Engineer: The target is the regulatory protein RecX from a Marinimicrobia bacterium: MPQITAIKVNKKRPNRRSIFIDGQFAFTVSEGIFFQHNLEEGGELSDKQIKELTTADEFYKAKQAAVNLLSYRPRSIKEVSNRLVQKGWNQDLADRVTGELVDKGYLNDEEFAAIFARDRAKNKCLGPVALKSELIKTGVAQKIIEKTIEAVYSKYPADELIQRLMKKRGIDLDVPLVKKEKQRFINLLKRKGFTWDQMESVVRNLSVKTAN

The starting nanobody, numbered sequentially along its chain, is: QVQLVESGGGLVQAGGSLRLSCAVSGRTRRLPAIGWFRQAPGKEREFVATIDLVLDELLYADSVKGRFTISRDTAKNMVFLQMNSLKIEDTALYYCAVAATLRDYDYEDPESYNYWGQGTQVTVSS

The two are predicted to dock like this:
Amino acid sequence: MPQITAIKVNKKRPNRRSIFIDGQFAFTVSEGIFFQHNLEEGGELSDKQIKELTTADEFYKAKQAAVNLLSYRPRSIKEVSNRLVQKGWNQDLADRVTGELVDKGYLNDEEFAAIFARDRAKNKCLGPVALKSELIKTGVAQKIIEKTIEAVYSKYPADELIQRLMKKRGIDLDVPLVKKEKQRFINLLKRKGFTWDQMESVVRNLSVKTAN
Amino acid sequence: QVQLVESGGGLVQAGGSLRLSCAVSGRTRRLPAIGWFRQAPGKEREFVATIDLVLDELLYADSVKGRFTISRDTAKNMVFLQMNSLKIEDTALYYCAVAATLRDYDYEDPESYNYWGQGTQVTVSS
């Protein structure tokens, strides 16, 4: 019969207890679970109890890891789940952790996508093609991506973002450009991920002086 | 914005009991922790108890373990501190506090809490 051989106070979380079974560390428990289960040195635990308590400890540790990730910045559900699996928890446990955090409101892909998109459009003048590509990499659902792109460019229209890029580069619509300067600006807009329809309007309005 | 209103303080004999209440209002979704602190005259604010709502964990200061119980009524947005076996040393102004930032560090630190109530006085007489 597995037997509790030591109970130690956890240094980092003093309301947690480390339980040793047959001389080896087995799991940690909260103080409440410790008292509820009447855990004591010399006490016996069935294999089923050990499995249940070990699983509860892993769930707690995985939640703690997810909380730590979220404390640095907003993250998508898929990013948190993937990071938990990378840290060694199985997919079923990661899904249960992320599911609980969604239910509690600490994970929300719609809110994440909105914050992500606003930063890229407003602060980095990113166009919809590149923003869509970046959002796909975050694992947010396609329907959320489509809604998010529509909303962010309704608030930060692409022509206003392109105008900000022109101003930043010293480009004035009333002053003709050297052909190479116009091409470099068009290449910038392509890299920023603006659509051809968005760029076409700007291209038609940029004057080019005869080269020398 | 979160607003906190404490109640239930008063004068009580040593060995007696009091139950403090904290009504939490405003933006109450996704609060990571709600707790109680106390401050005796001339002393720094000290940790009493907290509910870590993300990890579903109750935390108590060593000085109150076994005597105080923190609990929550989610439907009413109320947090309670049941104080039993009160000692003269428990005399203090008791504050309810809310952490609004998701953290994986010490909720025993008052710096972790963003919103505070006005406090309710508990006085324990001999």

How does it sit?

Analyst: All structures and binding effects here are computed, not measured. In CDR1, binder Arg30 lies against target Gly105 and Tyr106 and pairs with Glu111. In CDR2, binder Val54 and Leu55 cover target Tyr60, Lys63, Gln64, Val67 and Tyr106, while neighboring acidic residues pair with target Arg13, Arg16, Lys63 and Lys104. In CDR3, binder Leu102 meets target Leu70 and Tyr106.

Engineer: Does binding get worse or better with p.Arg30Gly?

Analyst: Far better, the predictions say, so this mutant becomes the incumbent. The arginine's contacts give way to a backbone hydrogen bond with target Lys104, and binder Arg29 reaches target Val102, though CDR2 loses some bonds. Glycine may let the loop settle closer.

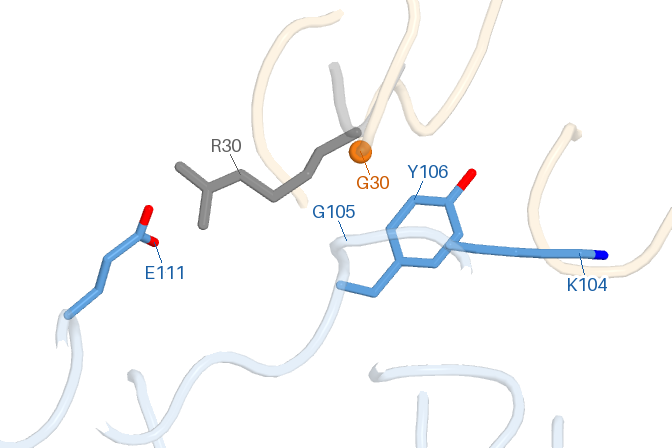
Substitution p.Arg30Gly, old side chain gray and new residue orange, with target Lys104, Gly105, Tyr106 and Glu111 in blue. These views use one predicted model apiece and draw its polar contacts as dashes; the text follows the consensus of the predictions, so the two can differ.

Engineer: What happens to binding with p.Arg29Phe?

Analyst: It likely goes down. Arginine hydrogen-bonds to the backbone of target Val102 and Asp103, whereas phenylalanine only rests against Lys104 and Gly105. This helix end probably prefers a hydrogen-bond donor.

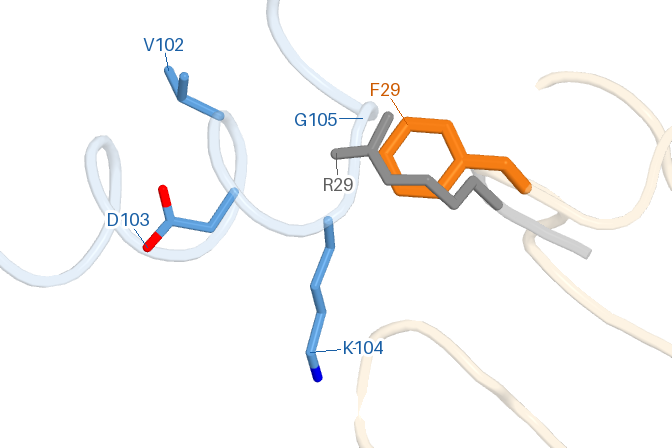
Substitution p.Arg29Phe with target Val102, Asp103, Lys104 and Gly105.

Engineer: If we make p.Asp104Thr, do we lose affinity?

Analyst: No, predicted affinity is about the same, and the incumbent stays. The residue's backbone bond moves from target Ser71 to Arg13. Salt bridges regained by CDR2 may offset binder Arg103 losing its bond to target Tyr72.

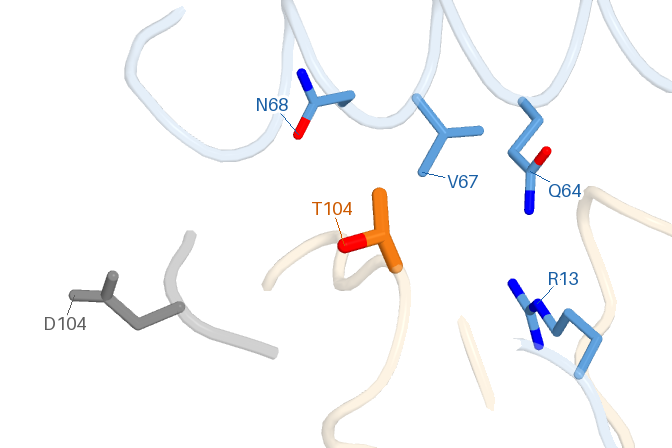
Substitution p.Asp104Thr, old binder overlaid on the new pose, with target Arg13, Gln64, Val67 and Asn68.

Engineer: Describe the change in predicted affinity from p.Val54Tyr.

Analyst: It falls sharply. Valine nestles against target Val67 and Tyr106, but the mutant cannot be placed reliably. Tyrosine may be too large for that space.

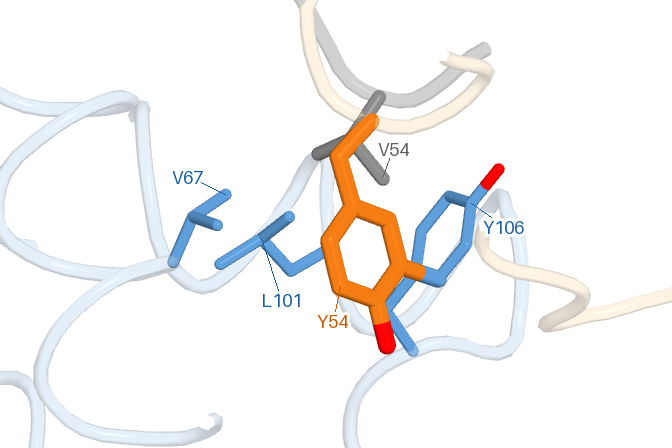
Substitution p.Val54Tyr with target Val67, Leu101 and Tyr106.

Engineer: Is binding worse or better with p.Gly30Met?

Analyst: Far worse, by prediction. Glycine bonds to the backbone of target Lys104, while methionine yields no dependable binding arrangement. With arginine also inferior, the loop seems to need glycine's small size or flexibility.

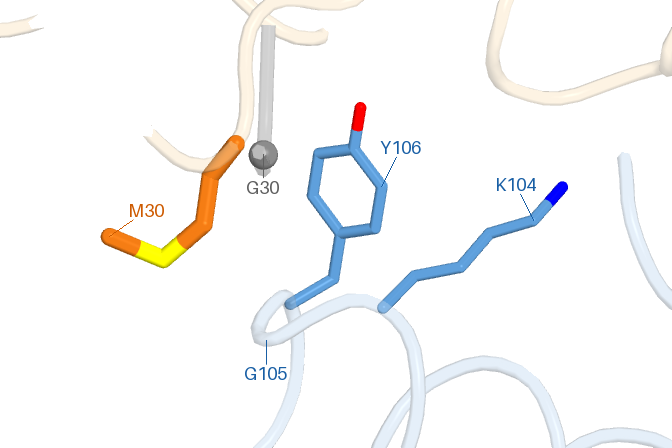
Substitution p.Gly30Met with target Lys104, Gly105 and Tyr106.

Engineer: What does p.Asp104Asn do to binding?

Analyst: It is expected to go up, making this the incumbent. Both residues share a backbone bond with target Ser71, so contacts don't explain the gain. Nor does removing the charge alone, since threonine brings no benefit.

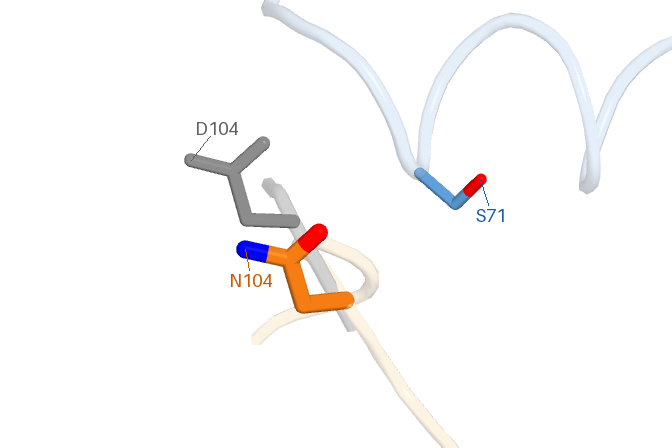
Substitution p.Asp104Asn with target Ser71.

Engineer: Do we lose affinity with p.Asn104Val?

Analyst: Yes, predicted affinity falls. The bond to target Ser71 disappears, and binder Arg103 leaves target Arg73 and Pro74. Valine and threonine both branch near the backbone and both lose that bond, suggesting that branching reshapes this loop.

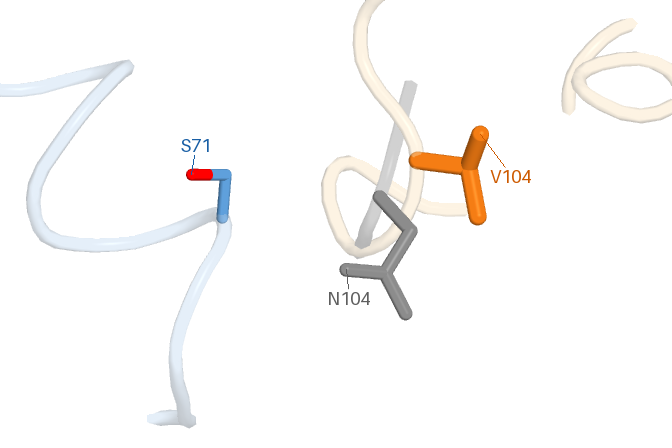
Substitution p.Asn104Val with target Ser71.

Engineer: How does predicted affinity change with p.Glu57Trp?

Analyst: It falls steeply. Tryptophan still bonds to target Tyr60 and adds contact with Gln64, but forfeits the salt bridge to Arg13. Binder Asp56 also loses target Lys104. Charge pairing apparently outweighs extra bulk here.

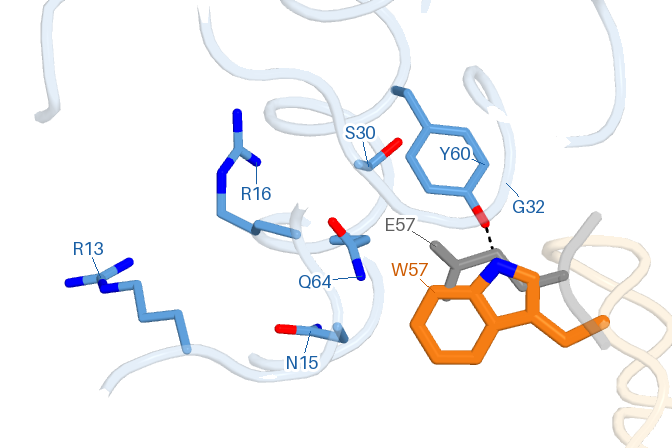
Substitution p.Glu57Trp with target Arg13, Asn15, Arg16, Tyr60 and Gln64.

Engineer: Does p.Leu58Gln make binding worse or better?

Analyst: Neither is predicted, so leucine stays. Its backbone bonds to target Asn15, and glutamine bonds to the same partner. Binder Glu57 gains contact with target Arg16, to no evident benefit.

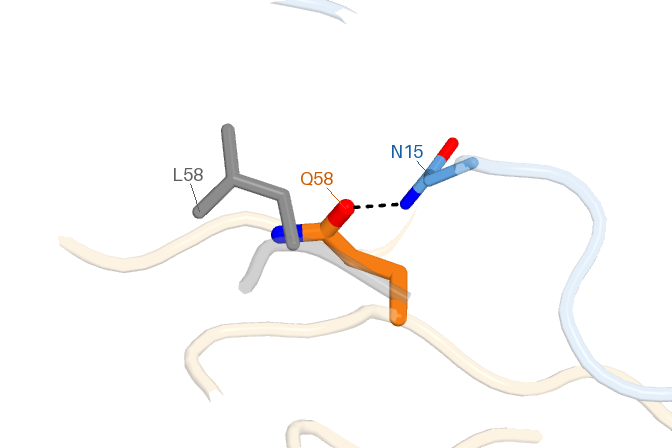
Substitution p.Leu58Gln with target Asn15.

Engineer: What happens to binding with p.Leu58Ala?

Analyst: It is expected to stay put, and the incumbent stands. The backbone bond to target Asn15 survives the trimming, so this side chain probably contributes little.

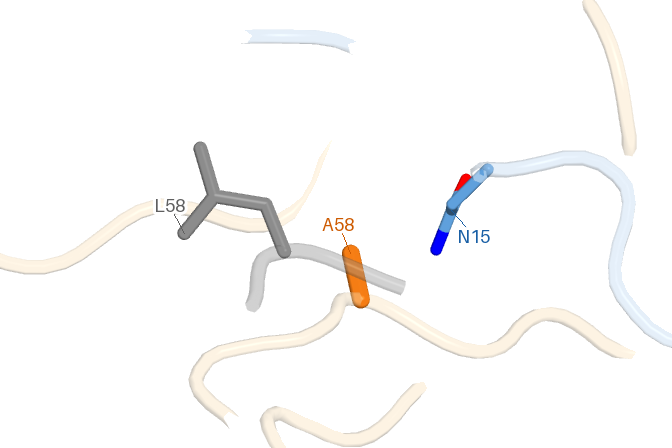
Substitution p.Leu58Ala with target Asn15.

Engineer: If we make p.Pro32Asp, do we lose affinity?

Analyst: Yes, the predicted loss is large. Proline only grazes target Tyr106, yet the mutant has no trustworthy placement. Proline may hold CDR1 in shape, or a charge may be unwelcome beside that aromatic ring.

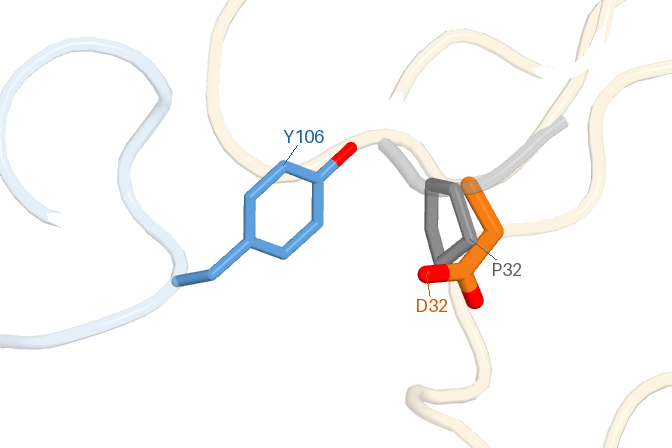
Substitution p.Pro32Asp with target Tyr106.

Engineer: Describe the predicted effect of p.Leu55Ile.

Analyst: Computed affinity falls. Leucine spans target Tyr60, Lys63 and Gln64; isoleucine reaches only Tyr60, which binder Glu57 no longer lies against. Earlier branching seems to shorten the reach along this helix.

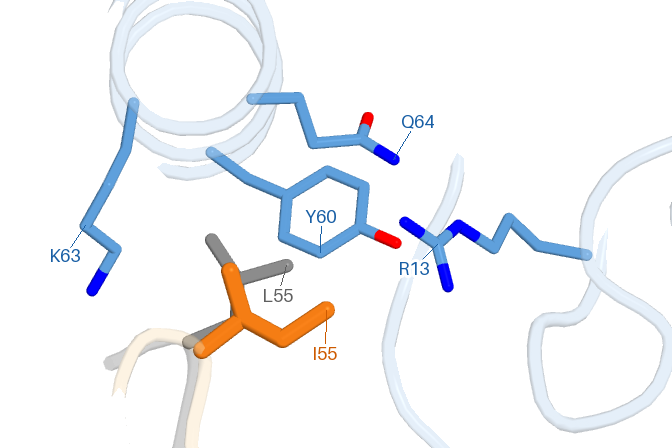
Substitution p.Leu55Ile with target Arg13, Tyr60, Lys63 and Gln64.

Engineer: Is binding worse or better with p.Arg103Lys?

Analyst: Most likely neither, so arginine stays. It bonds to the backbone of target Tyr72 and lies along Tyr72, Arg73 and Pro74, whereas lysine merely brushes Leu70, Ser71 and Tyr72. New contacts from binder Glu57 and Lys65 to target Arg16 and Pro14 may compensate.

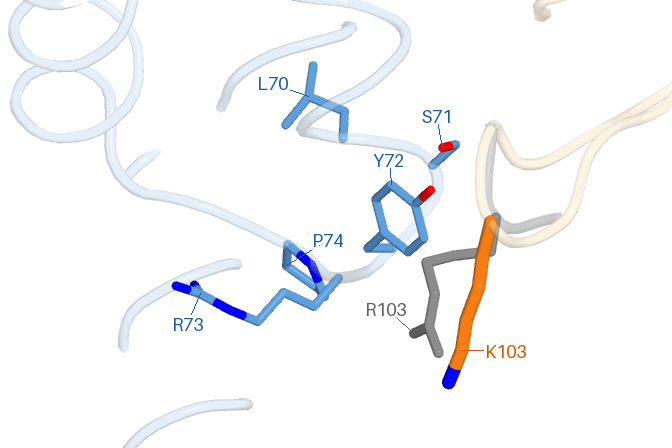
Substitution p.Arg103Lys with target Leu70 through Pro74.

Engineer: What does p.Tyr107Met do to binding?

Analyst: Predicted binding holds steady, and tyrosine stays. It has no lasting contact, and methionine only skims target Arg13, so the position looks peripheral.

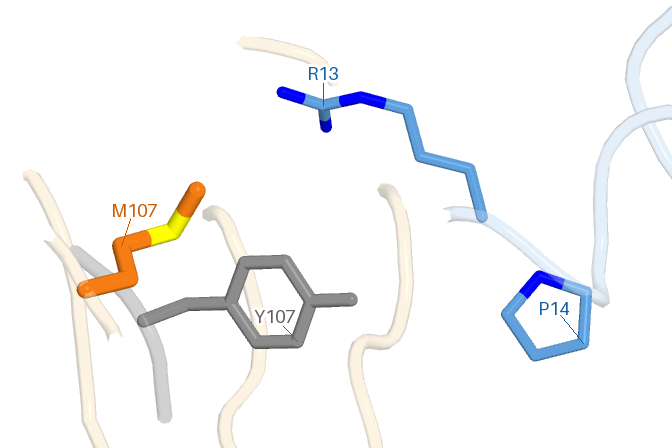
Substitution p.Tyr107Met with target Arg13 and Pro14.

Engineer: Does p.Leu55Phe cost affinity?

Analyst: No, we gain predicted affinity and a new incumbent. Phenylalanine keeps leucine's partners and adds target Val67, which now meets binder Leu102 instead of Val54. Binder Glu57 trades packing against target Tyr60 for a bond to Asn15. The broader ring probably covers the helix better.

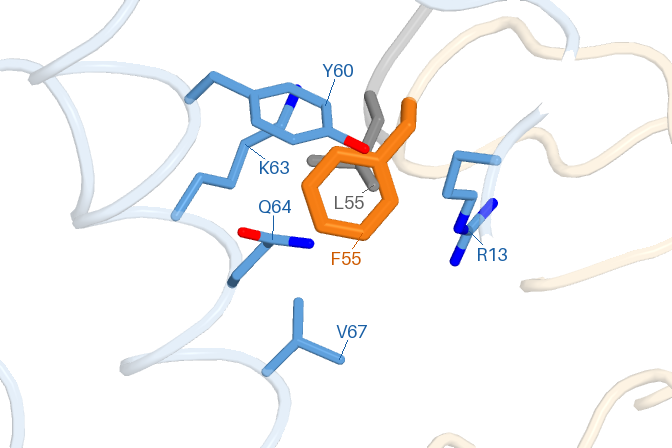
Substitution p.Leu55Phe with target Tyr60, Lys63, Gln64 and Val67.

Engineer: How does predicted affinity respond to p.Leu53Pro?

Analyst: It drops sharply. Leucine hardly meets the target, and proline gains a backbone bond to target Lys104. However, binder Arg29 and Gly30 lose their hydrogen bonds, and binder Asp56 approaches the like-charged target Glu100. Proline's rigidity may shift how both loops sit.

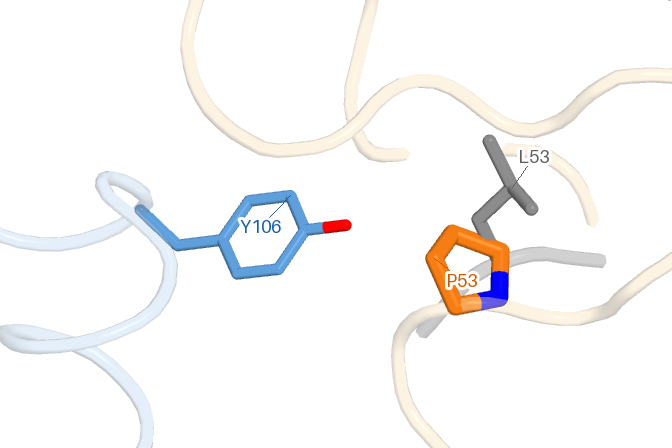
Substitution p.Leu53Pro with target Tyr106.

Engineer: Does binding get worse or better with p.Leu102Thr?

Analyst: Much worse, as modelled. Leucine presses against target Val67, Leu70 and Tyr106, while threonine makes only glancing contact, probably being too short and polar for this hydrophobic patch. Binder Asn104 also loses target Ser71, and binder Asp56 nears target Glu100.

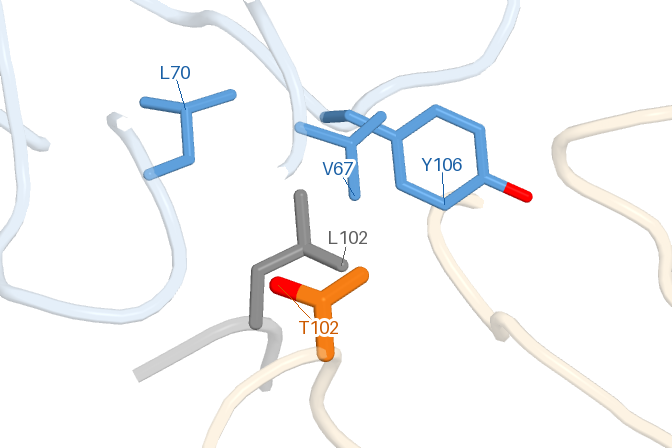
Substitution p.Leu102Thr with target Val67, Leu70 and Tyr106.

Engineer: What happens to binding with p.Phe55Ser?

Analyst: It is predicted to go far down. Of the ring's partners, serine keeps only target Tyr60, and binder Asn104 loses target Ser71. Binder Val54 picks up target Lys63 and Val67, but apparently cannot replace the missing nonpolar surface.

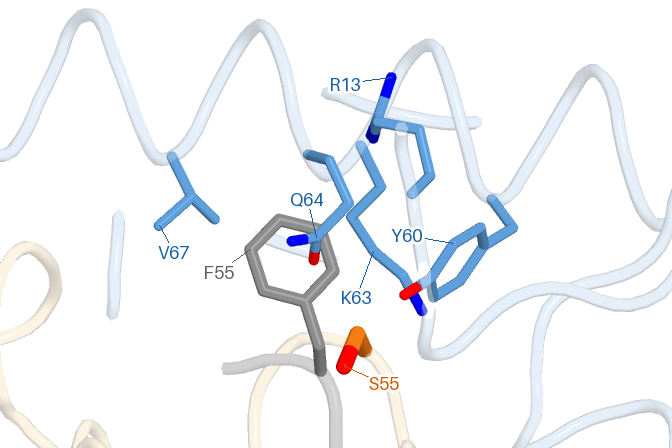
Substitution p.Phe55Ser with target Tyr60, Lys63, Gln64 and Val67.

Engineer: Which design comes out best?

Analyst: The mutant p.Arg30Gly/p.Leu55Phe/p.Asp104Asn, which has a confidently modelled interface and far better predicted binding than the start: QVQLVESGGGLVQAGGSLRLSCAVSGRTRGLPAIGWFRQAPGKEREFVATIDLVFDELLYADSVKGRFTISRDTAKNMVFLQMNSLKIEDTALYYCAVAATLRNYDYEDPESYNYWGQGTQVTVSS

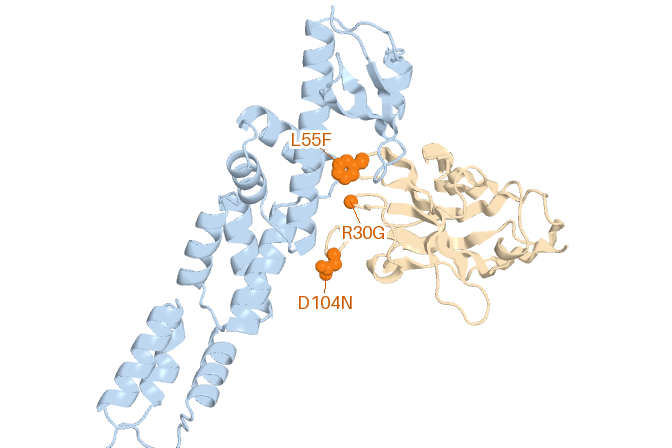
The final complex, target pale blue and binder pale orange, with the substituted residues as orange spheres.

Engineer: What does this target want from a binder?

Analyst: The predictions favor a hydrophobic center: binder Phe55 across the target helix from Tyr60 to Val67, binder Leu102 against target Val67, Leu70 and Tyr106, and a compact binder Val54.

Around it, they favor hydrogen bonds to the target backbone, with binder Arg29 reaching target Val102 and Asp103, binder Gly30 meeting target Lys104, and binder Asn104 meeting target Ser71. They also favor acidic CDR2 residues facing target Arg13 and Lys104.

Binder positions 58, 103 and 107 tolerate the substitutions tried. The predictions argue against bulk at binder positions 30 and 54, aromatic replacements for the charges at 29 and 57, short or early-branching side chains at 55 and 102, valine at 104, aspartate at 32 and proline at 53.